Designing a nanobody against bacterial thioredoxin

The target is a bacterial thioredoxin, a small protein that reduces disulfide bonds in other proteins.

Target sequence: MAIQFTDENVNDYIASSRPTLIDCWATWCGPCVRMSPIIDEVAAEFGDKANIGKYNVDEESDLSQQFRIMSIPTILFFKDGKLVDRLAGSQSKATLVDKLNSML

The binder is a nanobody, whose three binding loops are called CDR1, CDR2 and CDR3.

Starting sequence: QWQLVESGGGLVQAGGSLRLSCTASGFLFTLYNMGWYRQTAGNEREWVALIWRKGRTNYADSVKGRFTISRDNAKNTVYLQMNSLKPEDTAVYYCTAVEYDEELGREIQYWGQGTPVTVSS

Structure prediction before any mutation:
Amino acid sequence: MAIQFTDENVNDYIASSRPTLIDCWATWCGPCVRMSPIIDEVAAEFGDKANIGKYNVDEESDLSQQFRIMSIPTILFFKDGKLVDRLAGSQSKATLVDKLNSML
Amino acid sequence: QWQLVESGGGLVQAGGSLRLSCTASGFLFTLYNMGWYRQTAGNEREWVALIWRKGRTNYADSVKGRFTISRDNAKNTVYLQMNSLKPEDTAVYYCTAVEYDEELGREIQYWGQGTPVTVSS
Repeated sequence: MAIQFTDENVNDYIASSRPTLIDCWATWCGPCVRMSPIIDEVAAEFGDKANIGKYNVDEESDLSQQFRIMSIPTILFFKDGKLVDRLAGSQSKATLVDKLNSML
Repeated sequence: QWQLVESGGGLVQAGGSLRLSCTASGFLFTLYNMGWYRQTAGNEREWVALIWRKGRTNYADSVKGRFTISRDNAKNTVYLQMNSLKPEDTAVYYCTAVEYDEELGREIQYWGQGTPVTVSS
């Protein structure tokens, strides 16, 4: 299942050796809500190979401030504690899978 | 023909206050997240504050507790109330509007022309 990222836990996942995919979303964001099942499918497919989850920008603030997130959906990709890519807007499962595979 | 027009900048003594306004036209203001950036000479624009279209606000650490962003959707206007101003707040302040356009498949971002703020010691 997709991880629920919070300001309290997200940095531990970012610092891990696994790739981390963070889907920044909010309940009022239609495209975000429609992408949620895709994030769940990707999380199930990668299992222990990656940290995959969602970060609610209405409830949390640290990532929005640090990475200057100004629109959603926004997908952040981390490897070895570093931001290695970011994508704005809705993404297909294939795009997310390809990106994650390149990080393994 | 979109437009973002900032106003309210000027010269102020340290410890003082200013209120910036940014009035938008030519796009559906209520669909946009609105924000403020600032820029000093020779540096990249620094993010200051964001107000999401549903009203949630975020602030840079350097301005938390001193600056307040707000929006008035009836007037297509975003405000930045700047209190307890410091000389390091001296910059040109830029209004921005950002939205992800699902049909175009890309982020749309507009910038204003900037309004200068000088805080004297």

The site on the target consists mostly of loops and takes in W28, P31, V57 to S61, S64, Q65, R68 to P73, and A88 to S90. Numbering runs sequentially along each chain. All structures and outcomes here are computed predictions, plausible but untested by experiment. Each variant is made from and compared with the reference, meaning the best design so far.

1. The starting design has no reliable pose, so the contacts of its CDR2 residue R53 are unknown. What does R to L at position 53 do to binding? Predicted binding is reduced, and arginine stays. The variant cannot be placed reliably either, so no contact explains the loss.

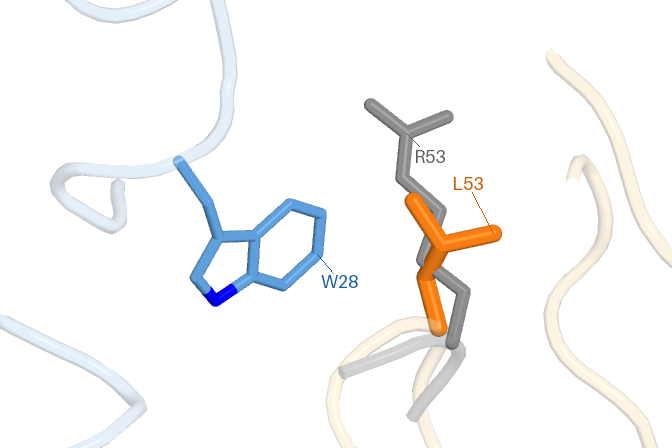
R to L at position 53 near target W28, with the old side chain gray, the new one orange and the target residue blue. Dashes in these pictures mark polar contacts in a single prediction; the discussion ignores those that don't recur across predictions.

2. The partners of the binder's W52, also in CDR2, are equally uncertain. Does W to Y at position 52 improve the fit to the target? No, modelled binding worsens, and tryptophan is retained. The pose remains unresolved, so it is only a guess that the larger ring covers more of the target.

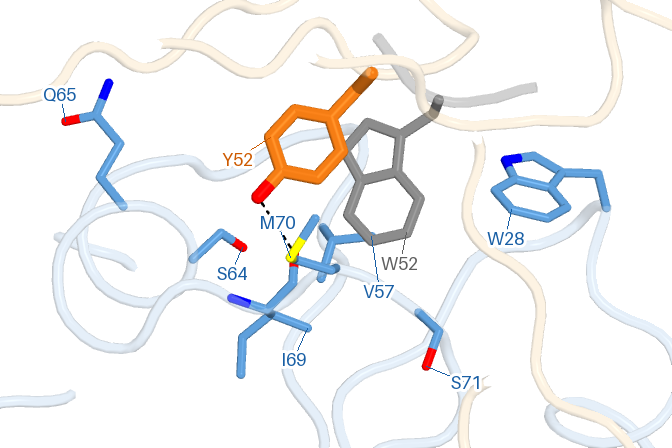
W to Y at position 52, with target residues including W28, V57, I69 and M70.

3. In CDR3, E99 likewise has no contacts that can be trusted. Could E to R at position 99, a charge reversal, cost the binder some grip? No, the predicted grip tightens, and this variant becomes the reference. A credible pose emerges, although R99 only grazes target S71, too little to explain the gain.

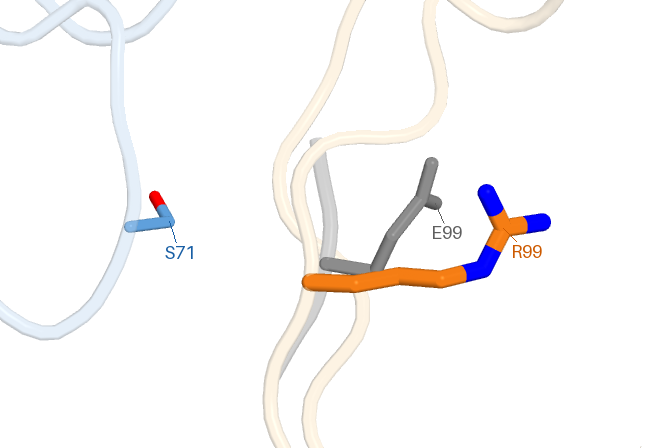
E to R at position 99, with target S71.

4. In this reference, the binder's R53 rests against target W28. Is the variant with R to V at position 53 going to bind worse? No, it is predicted to bind better, and valine is carried forward. V53 lies against the same ring, which may suit a compact nonpolar neighbor. The longer leucine did not help, though it was tried before the pose was defined.

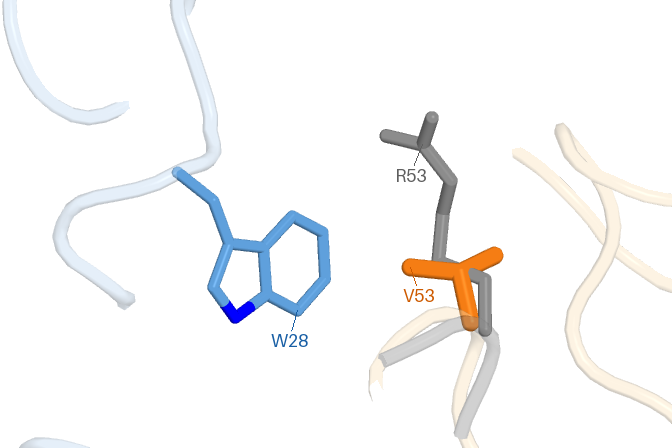
R to V at position 53, with target W28.

5. Q109 in CDR3 makes only glancing contact with target M70. Does Q to R at position 109 give tighter binding than the reference? No, computed binding is far weaker, and glutamine stays. The binder loses its well-defined pose, a larger effect than that faint contact can account for.

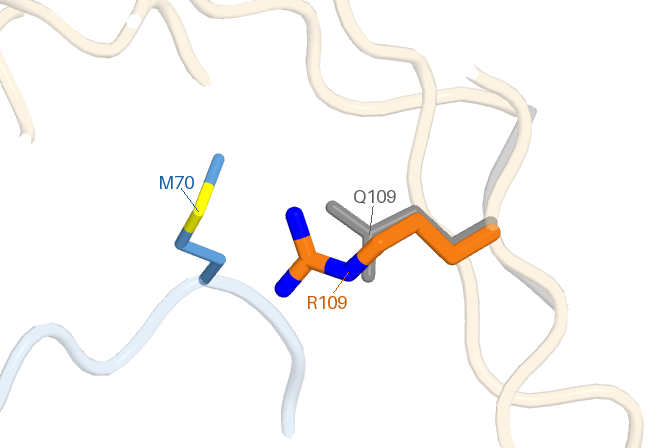
Q to R at position 109, with target M70.

6. E102 in CDR3 lies against target P31 and forms a salt bridge with target R34. Suppose E to D at position 102 were introduced: what would happen to binding? It would probably weaken, so glutamate remains. D102 keeps the same interactions, leaving the cause unclear, though its shorter side chain may make them with poorer geometry.

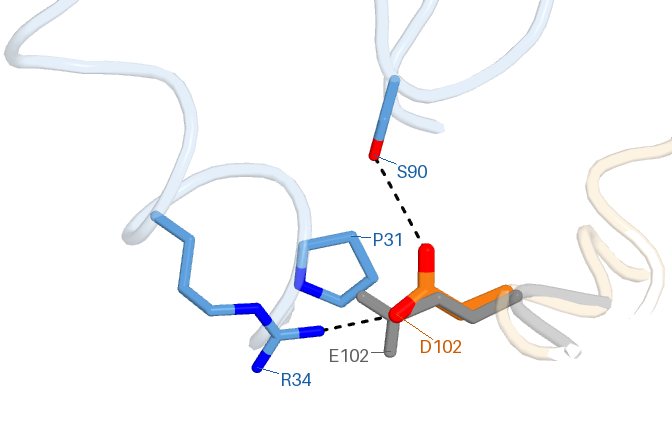
E to D at position 102, with target P31, R34 and S90.

7. R56 in CDR2 hydrogen bonds to the target backbone at V57, D58 and E60 and leans on D58. What is the consequence of R to L at position 56? Predicted binding is greatly reduced, and the reference stands. L56 still meets D58, but its side chain cannot donate hydrogen bonds. This acidic loop probably favors both the donors and the positive charge of arginine.

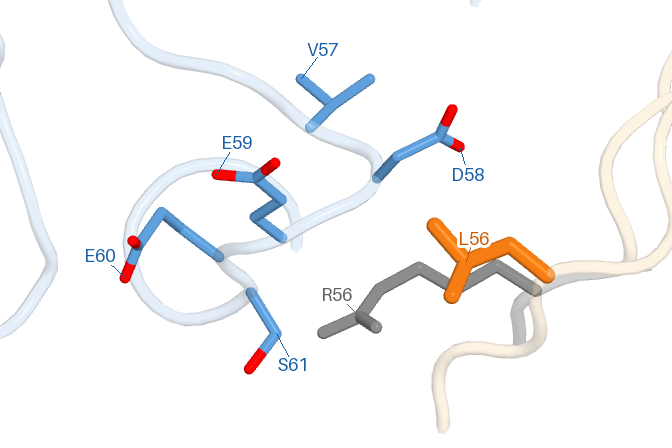
R to L at position 56, with target V57 to S61.

8. Glutamate would put a different charged group where the binder's R56 bonds to that loop. Does R to E at position 56 improve complementarity? No, modelled binding worsens sharply, and arginine is kept. E56 touches target W28 but lies near the similarly charged D58, and the pose shifts. Binder W47, W52 and V53 lose their packing with target R68, I69 and W28, respectively. Binder N58 now bonds to the backbone of target V57 and binder T96 meets target M70, but binder D61 approaches target D62. Repulsion likely compounds the loss of arginine's bonds.

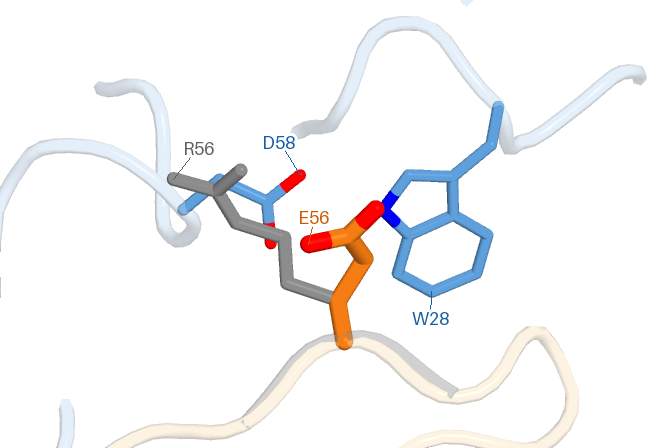
R to E at position 56, with target W28 and D58 and the old binder laid onto the new pose.

9. T57 in CDR2 only brushes target Q65. Could T to A at position 57 loosen the binder's hold? No, the predicted hold becomes much tighter, and alanine joins the reference. A57 itself just skims target S61 and Q65, but binder W47 now reaches target M70, and binder R56 gains packing and a backbone hydrogen bond at target E59. The smaller residue may let its neighbors settle more closely.

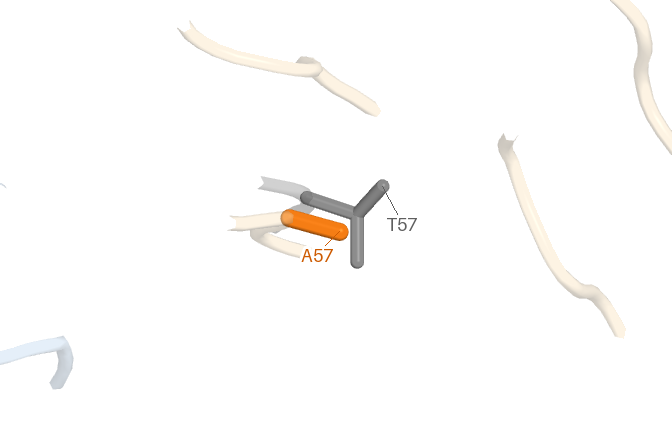
T to A at position 57, with no target residue near enough to be drawn.

10. K54 in CDR2 lies against target W28. Will K to G at position 54, which removes the side chain, make binding worse? No, computed binding is better, and glycine is carried forward. G54 has only faint contact with target W28 and D58. Binder E102 gains hydrogen bonds to the side chain and backbone of target S90, while binder Y100 trades target P31 and P73 for A88. Binder R56 loses its backbone bond to target E60. Glycine's flexibility may allow a better overall seating.

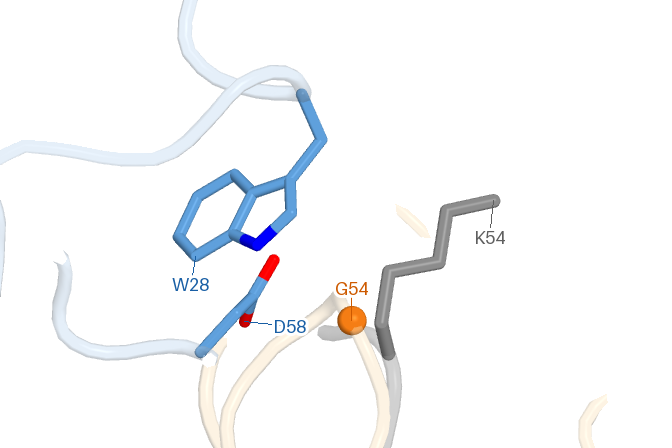
K to G at position 54, with target W28 and D58.

11. Y100 in CDR3 now sits on target A88 and G89. Does Y to F at position 100 make the binder hold more tightly? No, predicted binding is essentially unchanged, so tyrosine stays. F100 covers the same residues, suggesting that the hydroxyl adds little to the ring's contribution.

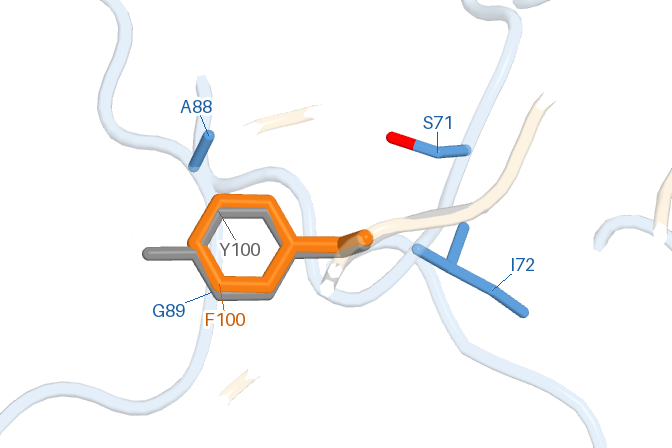
Y to F at position 100, with target S71, I72, A88 and G89.

12. L28 in CDR1 has no lasting contact with the target. What would happen with L to T at position 28? Probably little change in binding, and leucine is retained. T28 also finds no steady partner, while binder R56 moves a backbone hydrogen bond from target E59 to E60. This position seems to lie outside the working interface.

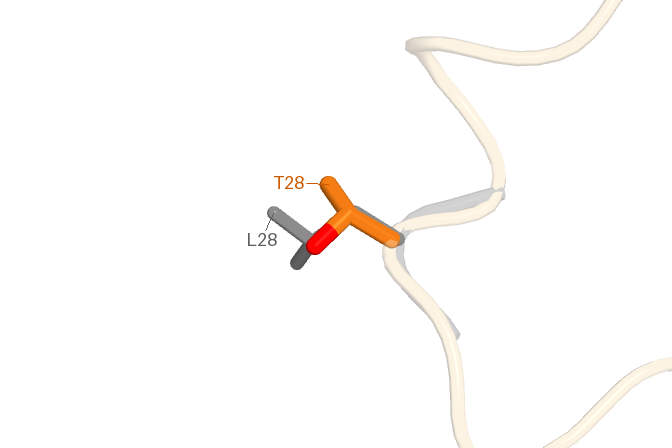
L to T at position 28, with no target residue near enough to be drawn.

13. N58 in CDR2 hydrogen bonds to target S61 and rests against Q65. How does N to S at position 58 affect binding? Modelled binding is reduced, and asparagine stays. S58 keeps the contact with Q65 but lacks the hydrogen bond, and binder R56 stops packing against target E59. Serine is probably too short to reach S61.

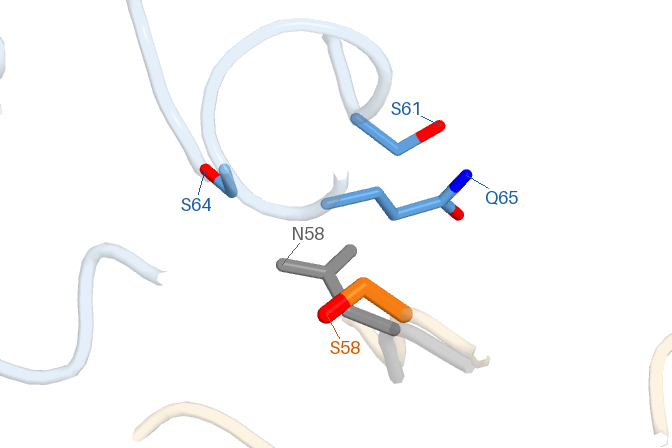
N to S at position 58, with target S61, S64 and Q65.

14. N33 in CDR1 hydrogen bonds to the backbone of target M70. Does N to G at position 33 make the surfaces fit better? No, predicted binding is far worse, and the reference is unchanged. G33 makes no persistent contact, and binder E102 loses its bonds to target S90. Binder Y100 leaves target A88 for P31, P73 and a backbone bond at S90. Asparagine likely anchors the loop that carries M70.

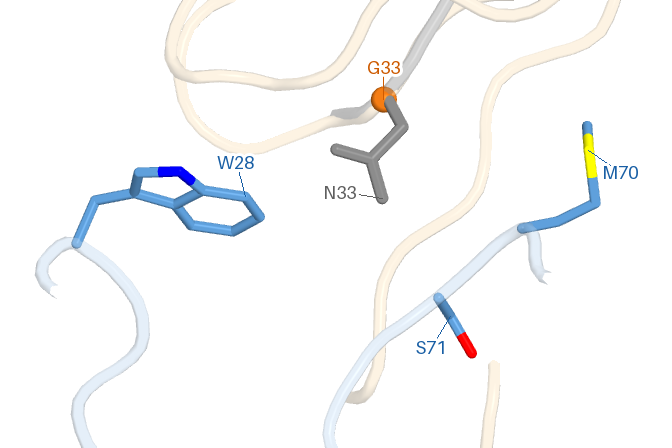
N to G at position 33, with target W28, M70 and S71.

15. Y59 in CDR2 uses its backbone to hydrogen bond with target Q65. Could Y to I at position 59 cost some grip? No, the expected grip is about the same, and tyrosine remains. I59 only grazes Q65, binder N58 switches its bond from target S61 to S64, and binder R56 loses packing with target E59 and E60. The interface appears able to absorb this rearrangement.

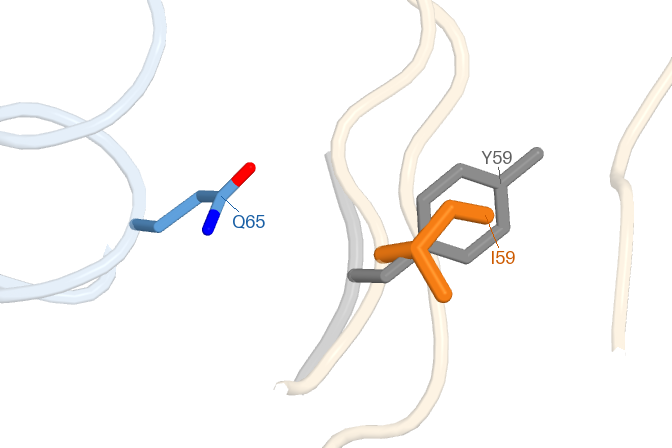
Y to I at position 59, with target Q65.

16. The binder's V53 sits against target W28. Is the variant with V to W at position 53 going to bind worse? Yes, it is predicted to bind much worse, so valine is kept. W53 still contacts W28, but binder R56 and N58 lose their hydrogen bonds to target S61. The bulky ring may push CDR2 out of place, consistent with a preference for a compact residue here.

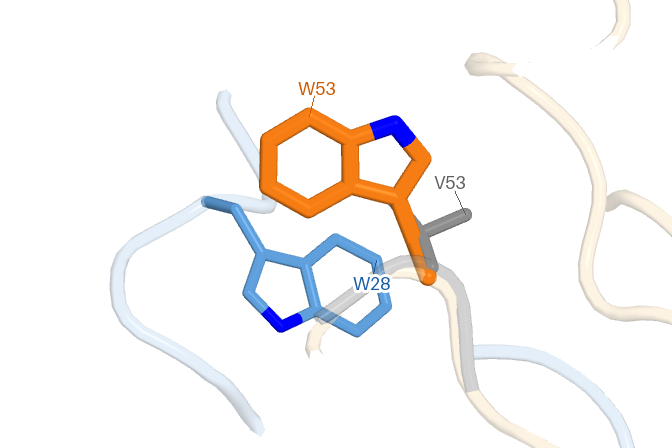
V to W at position 53, with target W28.

17. V98 in CDR3 presses against target M70. Does V to S at position 98 tighten binding? No, computed binding is weaker, and valine stays. S98 exchanges that packing for a hydrogen bond to the M70 backbone. Binder N58 moves from target S61 to S64, and binder Y100 from target A88 to P73. Binder E102 regains its salt bridge with target R34, while binder R56 loses packing with target E59. The new polar interactions apparently do not repay the lost hydrophobic contact.

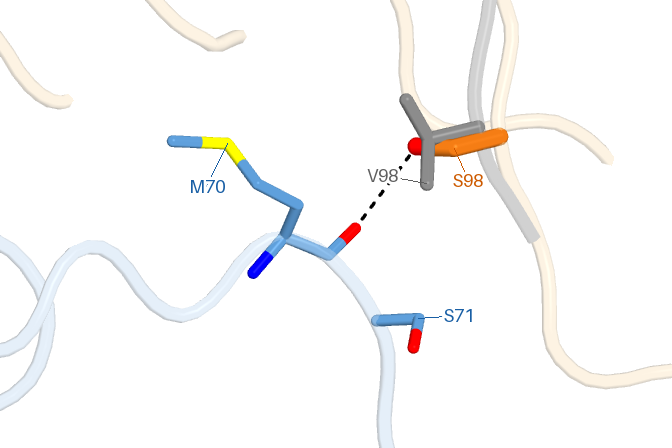
V to S at position 98, with target M70 and S71.

18. E107 in CDR3 lies against target S71 and hydrogen bonds to it. Suppose the binder carried E to D at position 107: what would follow? Binding would probably change little, so glutamate remains. D107 keeps the hydrogen bond without the packing. Binder E102 loses its bonds to target S90, while binder Y100 leaves target A88 for P31, P73 and the S90 backbone. Either acid seems adequate for S71.

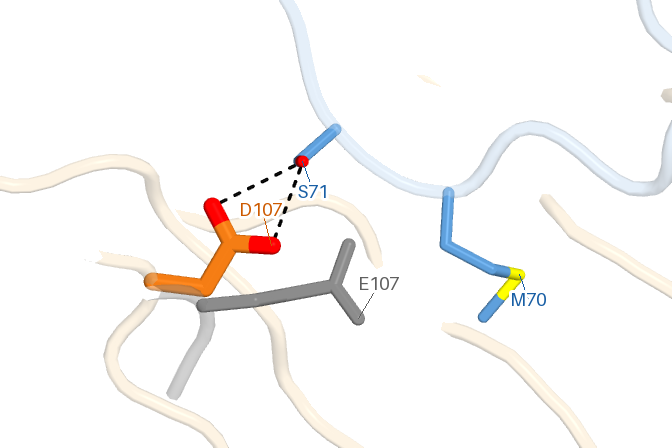
E to D at position 107, with target M70 and S71.

19. In the current reference, binder E102 rests on target P31 and S90 and hydrogen bonds to the side chain and backbone of S90. What does E to L at position 102 do? Predicted binding is greatly reduced, and glutamate is kept. L102 retains only the contact with P31. Binder W47 parts from target R68, and binder R56 and N58 release target S61, with N58 turning to S64. Losing the carboxylate probably removes an anchor that steadies the wider interface.

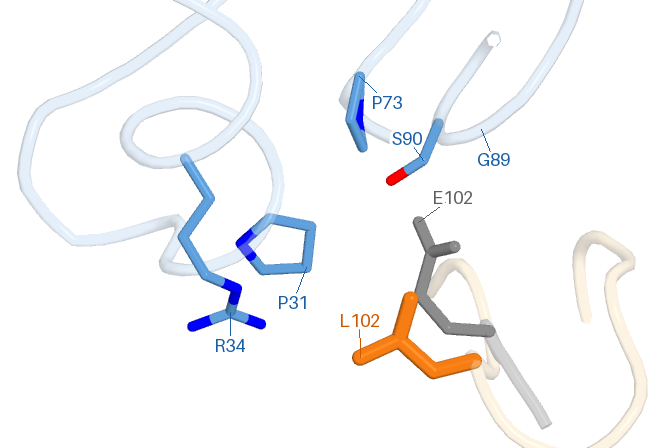
E to L at position 102, with target P31, R34, P73, G89 and S90.

The best design overall is variant 10, which combines E to R at position 99, R to V at position 53, T to A at position 57 and K to G at position 54. It is predicted to bind far better than the start, and its interface is modelled with confidence.

Final sequence: QWQLVESGGGLVQAGGSLRLSCTASGFLFTLYNMGWYRQTAGNEREWVALIWVGGRANYADSVKGRFTISRDNAKNTVYLQMNSLKPEDTAVYYCTAVRYDEELGREIQYWGQGTPVTVSS

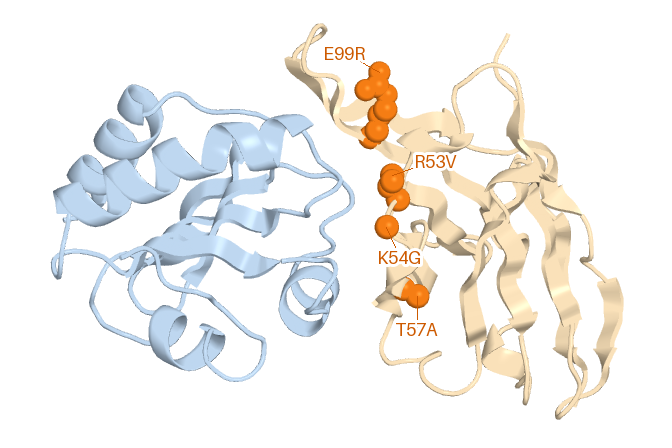
The final complex, with the target pale blue, the binder pale orange and the side chains that differ from the start as orange spheres.

The predictions favor a binder that surrounds target M70 with nonpolar and aromatic side chains, here Y37, W47, L50, W52 and V98, while N33 bonds to its backbone. Binder W52 also spans target W28, V57, I69, S71 and I72. Beside target W28, a compact valine does best at binder position 53. Small residues are preferred at 54 and 57, and arginine over glutamate at 99, although these positions scarcely touch the target.

Around that core, the predictions favor polar side chains with enough reach: arginine at 56 for the target's acidic loop from D58 to E60, asparagine at 58 for target S61, and glutamate at 102 for target S90. There is latitude for tyrosine or phenylalanine at 100, either acid at 107, and the replacements tried at 28 and 59. The binder replacements most worth avoiding are leucine or glutamate at 56, tryptophan at 53, glycine at 33, leucine at 102 and arginine at 109, followed by tyrosine at 52, serine at 58 or 98, and aspartate at 102.